What a greasy patch and two arginines ask of a small helical binder

The target is an SCP2 domain-containing protein from a bacterium. SCP2 domains are best known for holding lipids in a greasy internal cavity. The binder is a 90-residue minibinder built from three helices. Both sequences are numbered from 1 along the chain.

Target: MPQVILSETLLSNPDVVSVALLRVLEHLAPASRHGDVGLTVPLAALHLPGVGDLSVPIVLTLGEPSIRATERSIPVRLKARASERFFPRFSGVLRVHPVAEHRADVMLDGRYTPPAGLLGALADATLLRSAARLSLRAFLGRLADEVAREIETPEVLAYERSRVLPESGSPVAYARPHERQAHPDRG

Starting binder: NGMSEEEKERKRKQKIIEELAPELEEMIEEVEERGKGNKEILKEAKRLRKLLRKGMKHWRKNKEKIDPLAVLFRLFSIGSNLEELLSKLN

Predicted starting complex, target first:
């Protein structure tokens, strides 16, 4: 299966982005679900001609979040709700990669099966891979927009404030950043 | 002399667009036939037909300006929505 890595940059602290991402995913799959979540991916964020009024119905499957080397990682599977003819099947992880104190990348990293399409060998693998990458970009773009909005909610703002104040309420037990991480060169 | 790889790829995509559009029209007709009596499905099928026809008309008038990959992606997206409607009818 072809591999893909896509990212969207958010100009916020990586821990705040991680909390916001988990809250967004919980909103999409309320009530402690280990199951599939039906959702609709709007295509307006791709800024392509003629797709702004279109959405794609998909199924999202979430796994258990984990933390490795200070990165939040959530296993994710994506597929079209109805069939594989026009949308890729994806399996991989959704990651929050810390870039700087006020910058994180939300990344979709994994492998995918391109859409089967209605056209045989004439619709070659390069075309189907291009369509697949656009579909996955649309999903990630929606998610990044939701995370950006979630960061502005009172709940996430309260979390952000509690990170810098002593004796914050019930602190979230995340893996702490390593003290020996490489310095970003700010020039 | 022969066409460049870029010209061959563009023509390939354009041929696929021309072949896929009528298949999507047939899917719309199937949705409408099987969806008689379901107002929500018929409304969505009508919307998808408008998007398909408007998009094809625009593309045919502007082939040199429009990236055929964007048109193909639009057609794939319409197809995905039609597959969803068909699945609701089973």
């Amino acid at each position: 299966m072809p591999q893909v890595i896509l990212s969207e940059t958010l100009l916020s602290n990586p821990d705040v982005v991680s909390v916001a991402l988990l809250r967004v995913l919980e909103h999409l799959a309320p009530a402690s679900r280990h199951g599939d979540v039906g959702l609709t991916v709007p295509l307006a964020a791709l800024h392509l001609p003629g797709v702004g009024d279109l959405s794609v119905p998909i199924v999202l499957t979430l796994g258990e979040p984990s933390i490795r080397a200070t990165e939040r990682s959530i296993p994710v599977r994506l597929k079209a709700r109805a069939s594989e003819r026009f949308f890729p099947r994806f399996s991989g992880v959704l990651r929050v990669h810390p870039v700087a104190e006020h910058r994180a990348d939300v990344m979709l990293d994994g492998r995918y099966t391109p859409p089967a399409g209605l056209l045989g060998a004439l619709a070659d693998a390069t075309l189907l891979r291009s369509a697949a990458r656009l579909s996955l970009r649309a999903f990630l773009g929606r998610l990044a927009d939701e995370v950006a909005r979630e960061i502005e909610t009172p709940e996430v703002l309260a979390y952000e404030r509690s990170r810098v104040l002593p004796e914050s309420g019930s602190p979230v037990a995340y893996a702490r950043p390593h003290e020996r991480q490489a310095h970003p060169d700010r020039g | 002399n022969g066409m460049s790889e870029e010209e061959k790829e563009r023509k390939r995509k354009q041929k696929i667009i021309e072949e896929l559009a009528p298949e999507l029209e047939e899917m719309i007709e199937e949705v409408e036939e099987r969806g008689k009596g379901n107002k929500e499905i018929l409304k969505e099928a009508k919307r998808l037909r408008k998007l398909l026809r408007k998009g094809m008309k625009h593309w045919r008038k502007n082939k040199e300006k429009i990236d055929p990959l964007a048109v193909l992606f639009r057609l794939f997206s319409i197809g995905s929505n039609l597959e969803e409607l068909l699945s609701k009818l089973n």

The site on the target is mostly hydrophobic. One helix offers L127, A131 and L134, with S130 and S135 beside them. Loops add L43, L46, L48, V51, L54, F86, L118 and L122, and a short strand contributes S55, V56 and P57. Charge sits at the edges: R81 and R85 are basic, D124 is acidic. The binder covers this surface mainly with helices 1 and 3, while helix 2 adds a few contacts. The structures are modelled, and each effect comes from comparing interface scores given by a structure prediction model, so nothing here has been measured.

True or false: W59F+F76M would cost the binder some of its binding to the target? False; predicted binding improves, and both edits join the parent. W59, on helix 2, has no steady target contact before or after the edit. F76, on helix 3, packs against the target's F86, P115, L128 and A131, and M76 keeps most of that set, exchanging L128 for L118. A flexible, greasy methionine may suit this pocket, but the two edits come together and can't be credited separately.

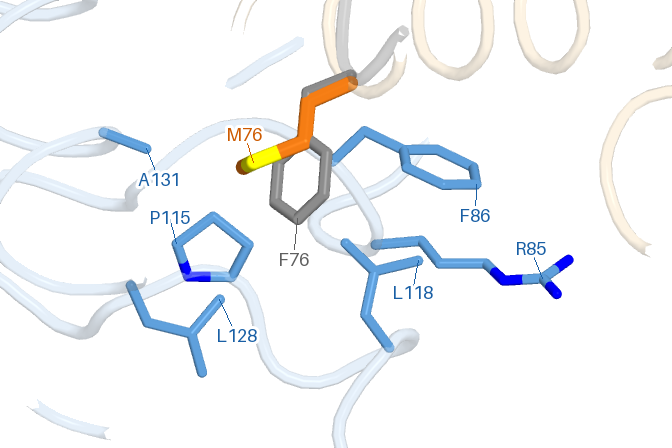
Close-up of F76M, with the old side chain in gray, the new one in orange and target residues including F86, P115, L118 and A131 in blue. These views use one predicted model apiece and draw its polar contacts as dashes; the text counts only contacts that most of the models share.

What happens to binding of the target when the binder carries M27F? Binding probably deteriorates. M27 is on helix 1 and rests against the target's F86, and F27 touches the same residue. Elsewhere, the binder's R74 loses its contact with the target's V51. The listed contacts barely separate the two side chains; perhaps a rigid ring is harder to fit beside F86 than a supple methionine.

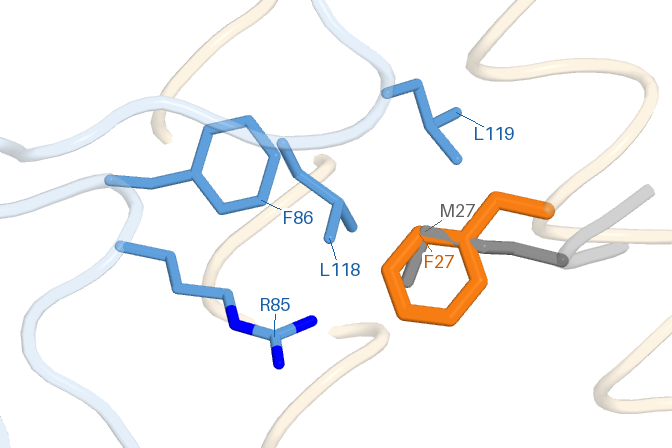
Close-up of M27F, with R85, F86, L118 and L119 of the target.

Is the E19L+E83Q variant predicted to strengthen or weaken binding to the target? To weaken it, by a wide margin. On helix 1, L19 picks up a new hydrophobic contact with the target's L122. On helix 3, E83 forms a salt bridge with the target's R85 and packs on F86; Q83 keeps only the packing. Glutamine has no charge to offer an arginine, which is a plausible reason for the drop, though E19L may share in it.

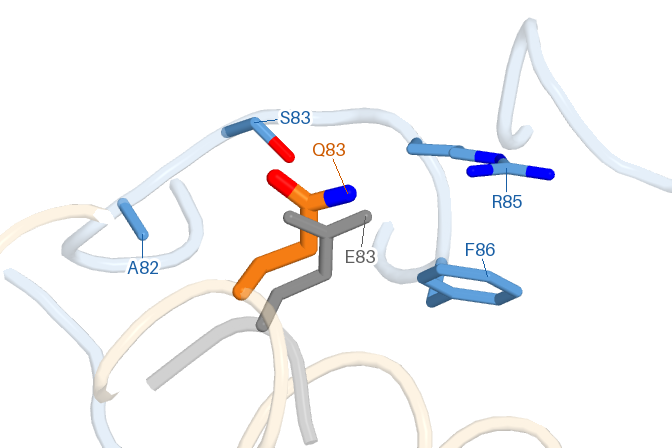
Close-up of E83Q, with A82, S83, R85 and F86 of the target.

Which direction does binding move with M27A+F73K? Sharply downward, according to the prediction. In the parent, M27 packs on the target's F86, while F73, on helix 3, sits among L43, L46, L48, L134 and S135. The variant's placement on the target is too uncertain for its contacts to be read. Lysine would bring a positive charge into a greasy pocket and alanine would shorten the reach to F86, so either edit, or both, could be responsible.

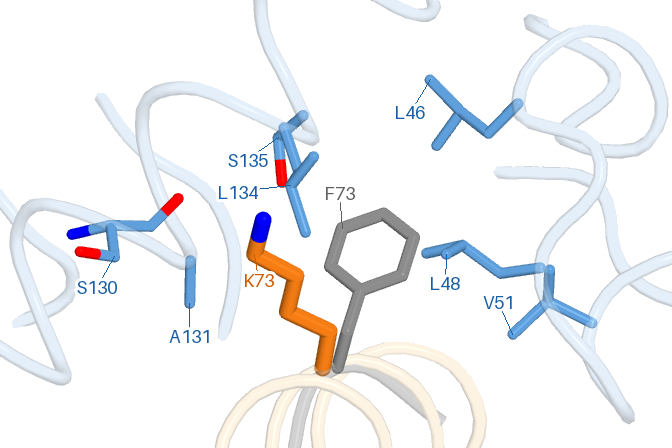
Close-up of F73K, the variant laid onto the earlier design's pose, with target residues including L46, L48, A131 and L134.

True or false: S80F+N81T would cost the binder some of its binding to the target? True; a large loss is predicted. Both residues are on helix 3, facing the strand. S80 packs on the target's V56, and the side chain of N81 hydrogen-bonds to the backbone of S55. The model finds no reliable pose for the variant. Phenylalanine is far bulkier than serine, and threonine lacks asparagine's amide, so both edits are suspects.

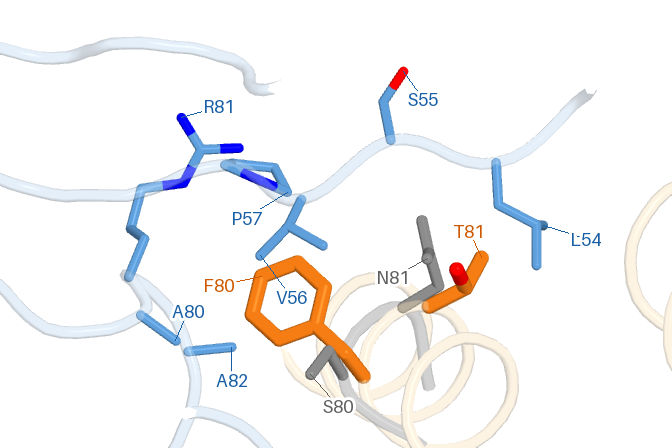
Close-up of S80F and N81T, with target residues including L54, S55, V56 and P57.

What happens to binding of the target when the binder carries K54T+E84D? Binding probably improves, and the parent now takes on both edits. K54, on helix 2, has no steady contact, and neither does T54. On helix 3, D84 keeps both of E84's interactions, packing on the target's P57 and a salt bridge with R81. The contacts therefore don't show where the gain comes from, beyond confirming that the shorter acid still serves R81.

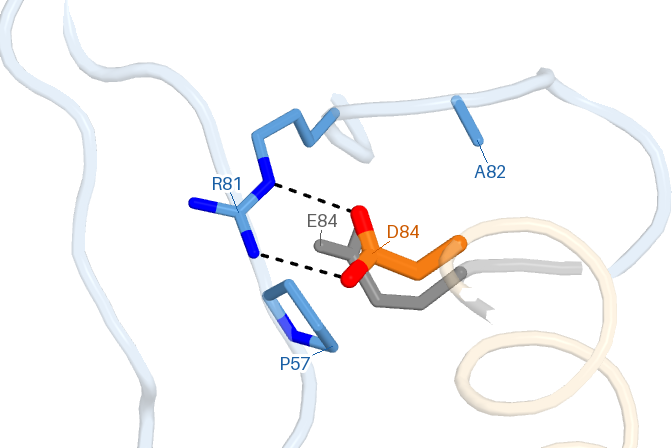
Close-up of E84D, with P57, R81 and A82 of the target.

Is the F73V variant predicted to strengthen or weaken binding to the target? To strengthen it, so V73 enters the parent. F73 touches the target's L43, L46, A131, L134 and S135, whereas V73 keeps only A131 and L134. Around it, the binder's S77 gains a contact with L54 as L51 gives its own up, and R74 loses a hydrogen bond to the backbone of G50. Fewer contacts but a better prediction suggests that a small hydrophobic residue fits here more comfortably than a large ring.

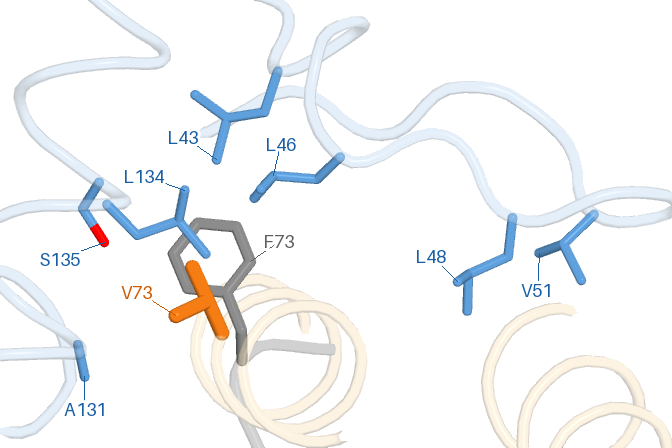
Close-up of F73V, with target residues including L43, L46, A131 and L134.

Which direction does binding move with L51I+T54K? Nowhere; it is predicted to stay flat, and the parent is unchanged. Both residues are on helix 2. L51 and I51 each pack on the target's V51, and residue 54 only grazes V51 as either threonine or lysine. Leucine and isoleucine are alike in size and greasiness, which fits the level result.

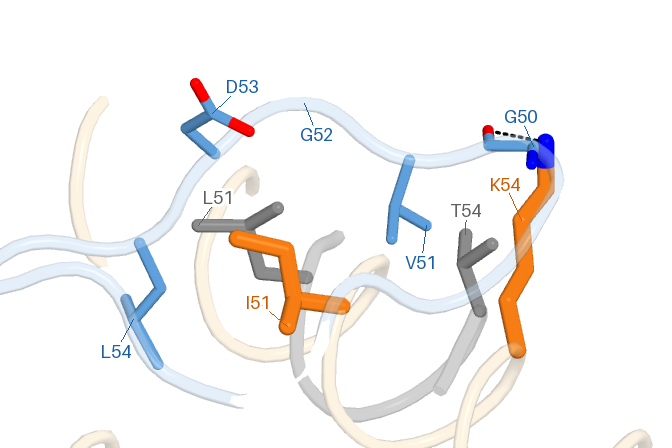
Close-up of L51I and T54K, with G50, V51, G52, D53 and L54 of the target.

True or false: M27I+V73Y would cost the binder some of its binding to the target? True; binding is predicted to weaken. I27 still packs on the target's F86. Y73 reaches V41, L46, L134 and S135, giving up A131, and the binder's L24 and S80 gain contacts with F86 and V56. The added contacts don't translate into a better prediction. A large, partly polar ring may be a poor match for this greasy spot, though M27I could also contribute.

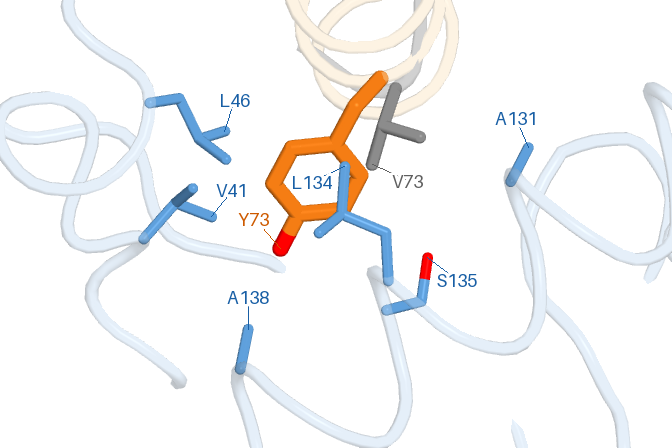
Close-up of V73Y, with target residues including V41, L46, A131 and L134.

What happens to binding of the target when the binder carries R12E? Binding probably stays level, so the parent stands. R12, on helix 1, makes a salt bridge with the target's D124. E12 gives that up and merely brushes L122, while the binder's E9 no longer sits near D124 with its matching negative charge. Losing an attraction and a nearby repulsion together may roughly cancel out.

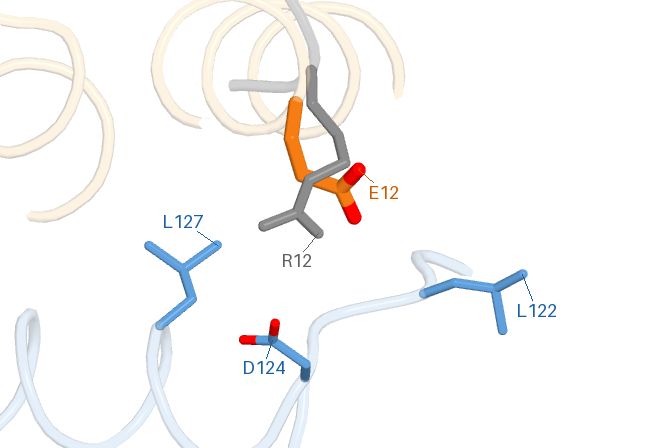
Close-up of R12E, with L122, D124 and L127 of the target.

Is the G79A+N81D variant predicted to strengthen or weaken binding to the target? To weaken it, and heavily. On helix 3, G79 lightly touches the target's F86, and the side chain of N81 hydrogen-bonds to the backbone of S55. No dependable pose emerges for the variant, so its contacts are unknown. Aspartate swaps a neutral amide for a negative charge, which could upset that hydrogen bond, but the added methyl of A79 can't be ruled out.

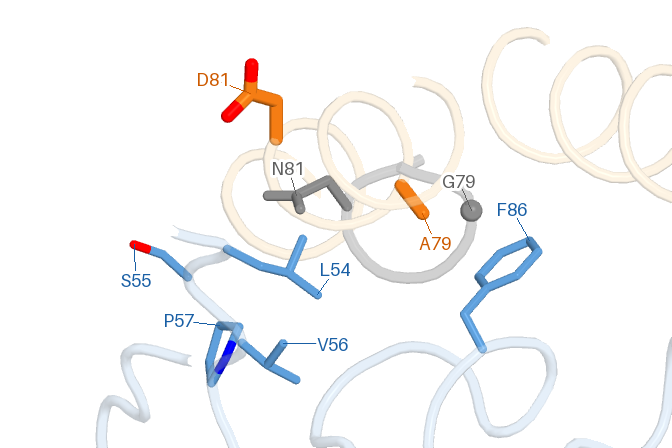
Close-up of N81D and G79A, with target residues including S55, V56, P57 and F86.

Which direction does binding move with E23F? Downward, in the model's estimate. E23, on helix 1, forms a salt bridge with the target's R85 and packs on L118. F23 holds on to L118 and adds F86, and the binder's I16 and M76 pick up A123 and L119. What disappears is the charge pairing with R85, and the extra greasy contact does not appear to make up for it.

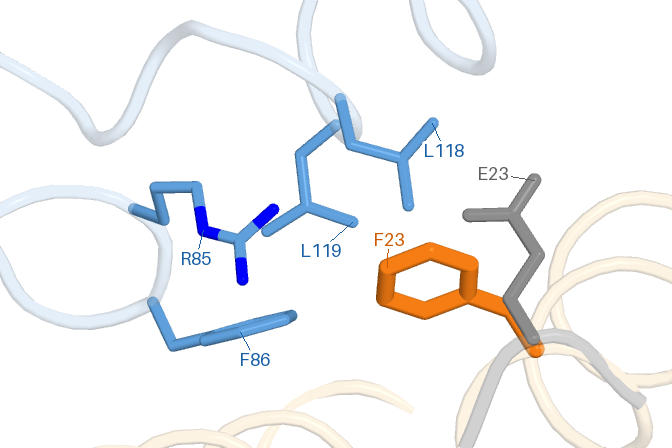
Close-up of E23F, with R85, F86, L118 and L119 of the target.

True or false: E19Q would cost the binder some of its binding to the target? False; binding is predicted to hold steady, and the parent keeps E19. This helix 1 residue just skims the target's A121, and Q19 skims A121 and L122. With no charged partner in contact, removing the negative charge probably matters little.

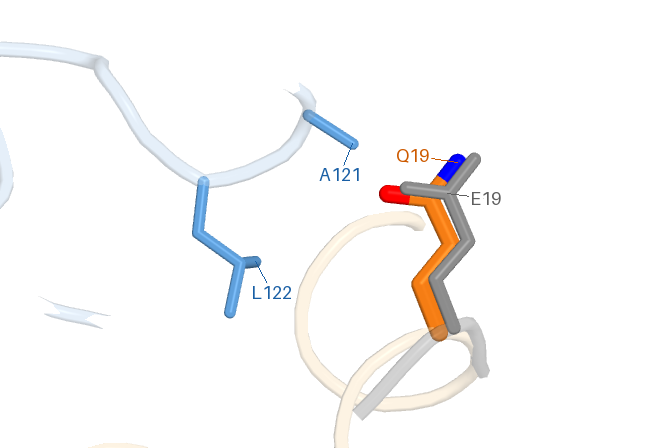
Close-up of E19Q, with A121 and L122 of the target.

What happens to binding of the target when the binder carries T54K+G79Y? Binding probably deteriorates, and by a lot. T54 and G79 make only slight contacts in the parent, with the target's V51 and F86 respectively. The variant has no pose firm enough to interpret. Lysine at 54 was tolerated alongside L51I, so suspicion falls on G79Y, which puts a large ring where there was no side chain at all.

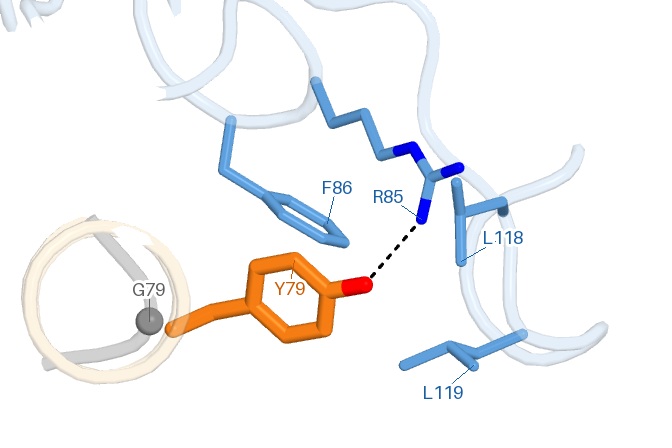
Close-up of G79Y, with R85, F86, L118 and L119 of the target.

Is the V73L variant predicted to strengthen or weaken binding to the target? To weaken it. L73 packs on the target's A131 and L134 just as V73 does. The binder's L51 even gains L54, and R74 gains a hydrogen bond to the backbone of G50. The contacts don't account for the loss; the slightly larger side chain may simply fit less well.

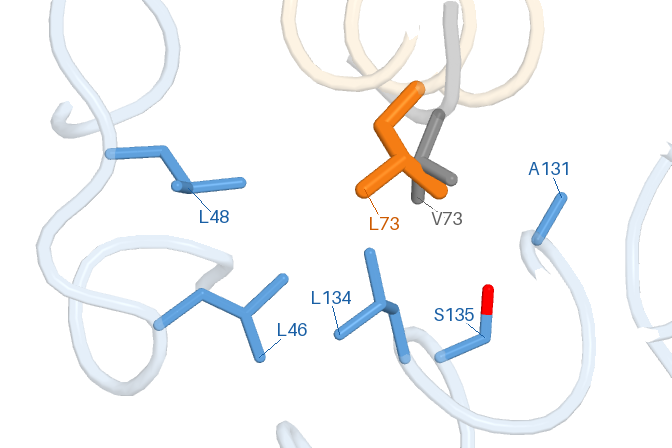
Close-up of V73L, with target residues including L46, L48, A131 and L134.

Which direction does binding move with E83K? Downward again, by prediction. E83 has a hydrogen bond to the target's S83, a salt bridge with R85 and packing on F86. K83 still packs on S83 and F86, but its positive charge now lies near that of R85. Replacing attraction with repulsion is a likely reason, even though the binder's V71 gains L46.

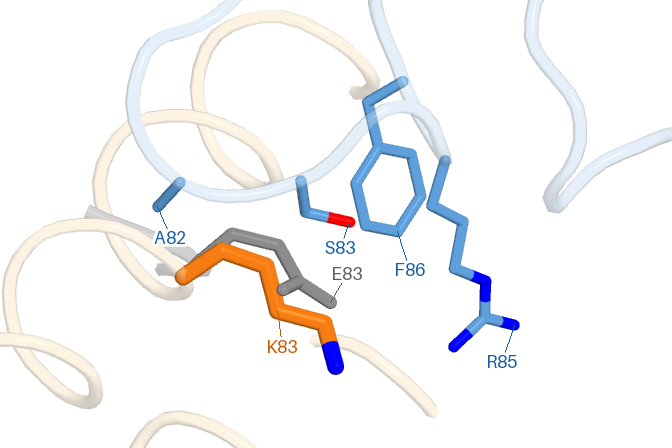
Close-up of E83K, with A82, S83, R85 and F86 of the target.

The best design is therefore the parent that carries W59F, F76M, K54T, E84D and F73V, and its predicted binding is far better than the starting binder's.

Final binder: NGMSEEEKERKRKQKIIEELAPELEEMIEEVEERGKGNKEILKEAKRLRKLLRTGMKHFRKNKEKIDPLAVLVRLMSIGSNLEDLLSKLN

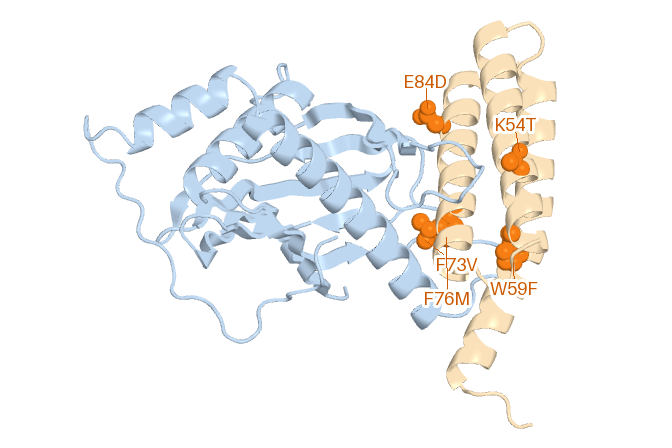
The whole final complex, with the target in pale blue, the binder in pale orange and the side chains that differ from the start as orange spheres.

What does this target want from a binder? Above all, the predictions favor acids facing its arginines. E83 and E23 both pair with R85, and the single edits E83K and E23F each weaken the prediction. At 84, aspartate holds R81 as glutamate did. At 73, against A131 and L134, they favor a compact greasy residue: valine beats phenylalanine and leucine in single edits, and the variants with tyrosine or lysine there also fall, though each carries a second edit.

Facing F86, methionine is the preferred choice at 27. Phenylalanine is worse on its own, and alanine and isoleucine appear only in losing pairs. Methionine also looks suitable at 76, with the credit shared with W59F. N81 is best left alone, since its side chain holds the backbone of S55 and both variants that change it fall steeply, each with a partner edit. G79 likewise seems to want to stay small, on similarly shared evidence.

Other positions look forgiving. R12 can lose its salt bridge with D124, and E19 can become glutamine, with little predicted change. L51 and T54 tolerate isoleucine and lysine together. The things to avoid are positive charge near R85, bulk at 73, and the assumption that more contacts mean tighter binding: several variants here gain contacts and are still predicted to bind less well.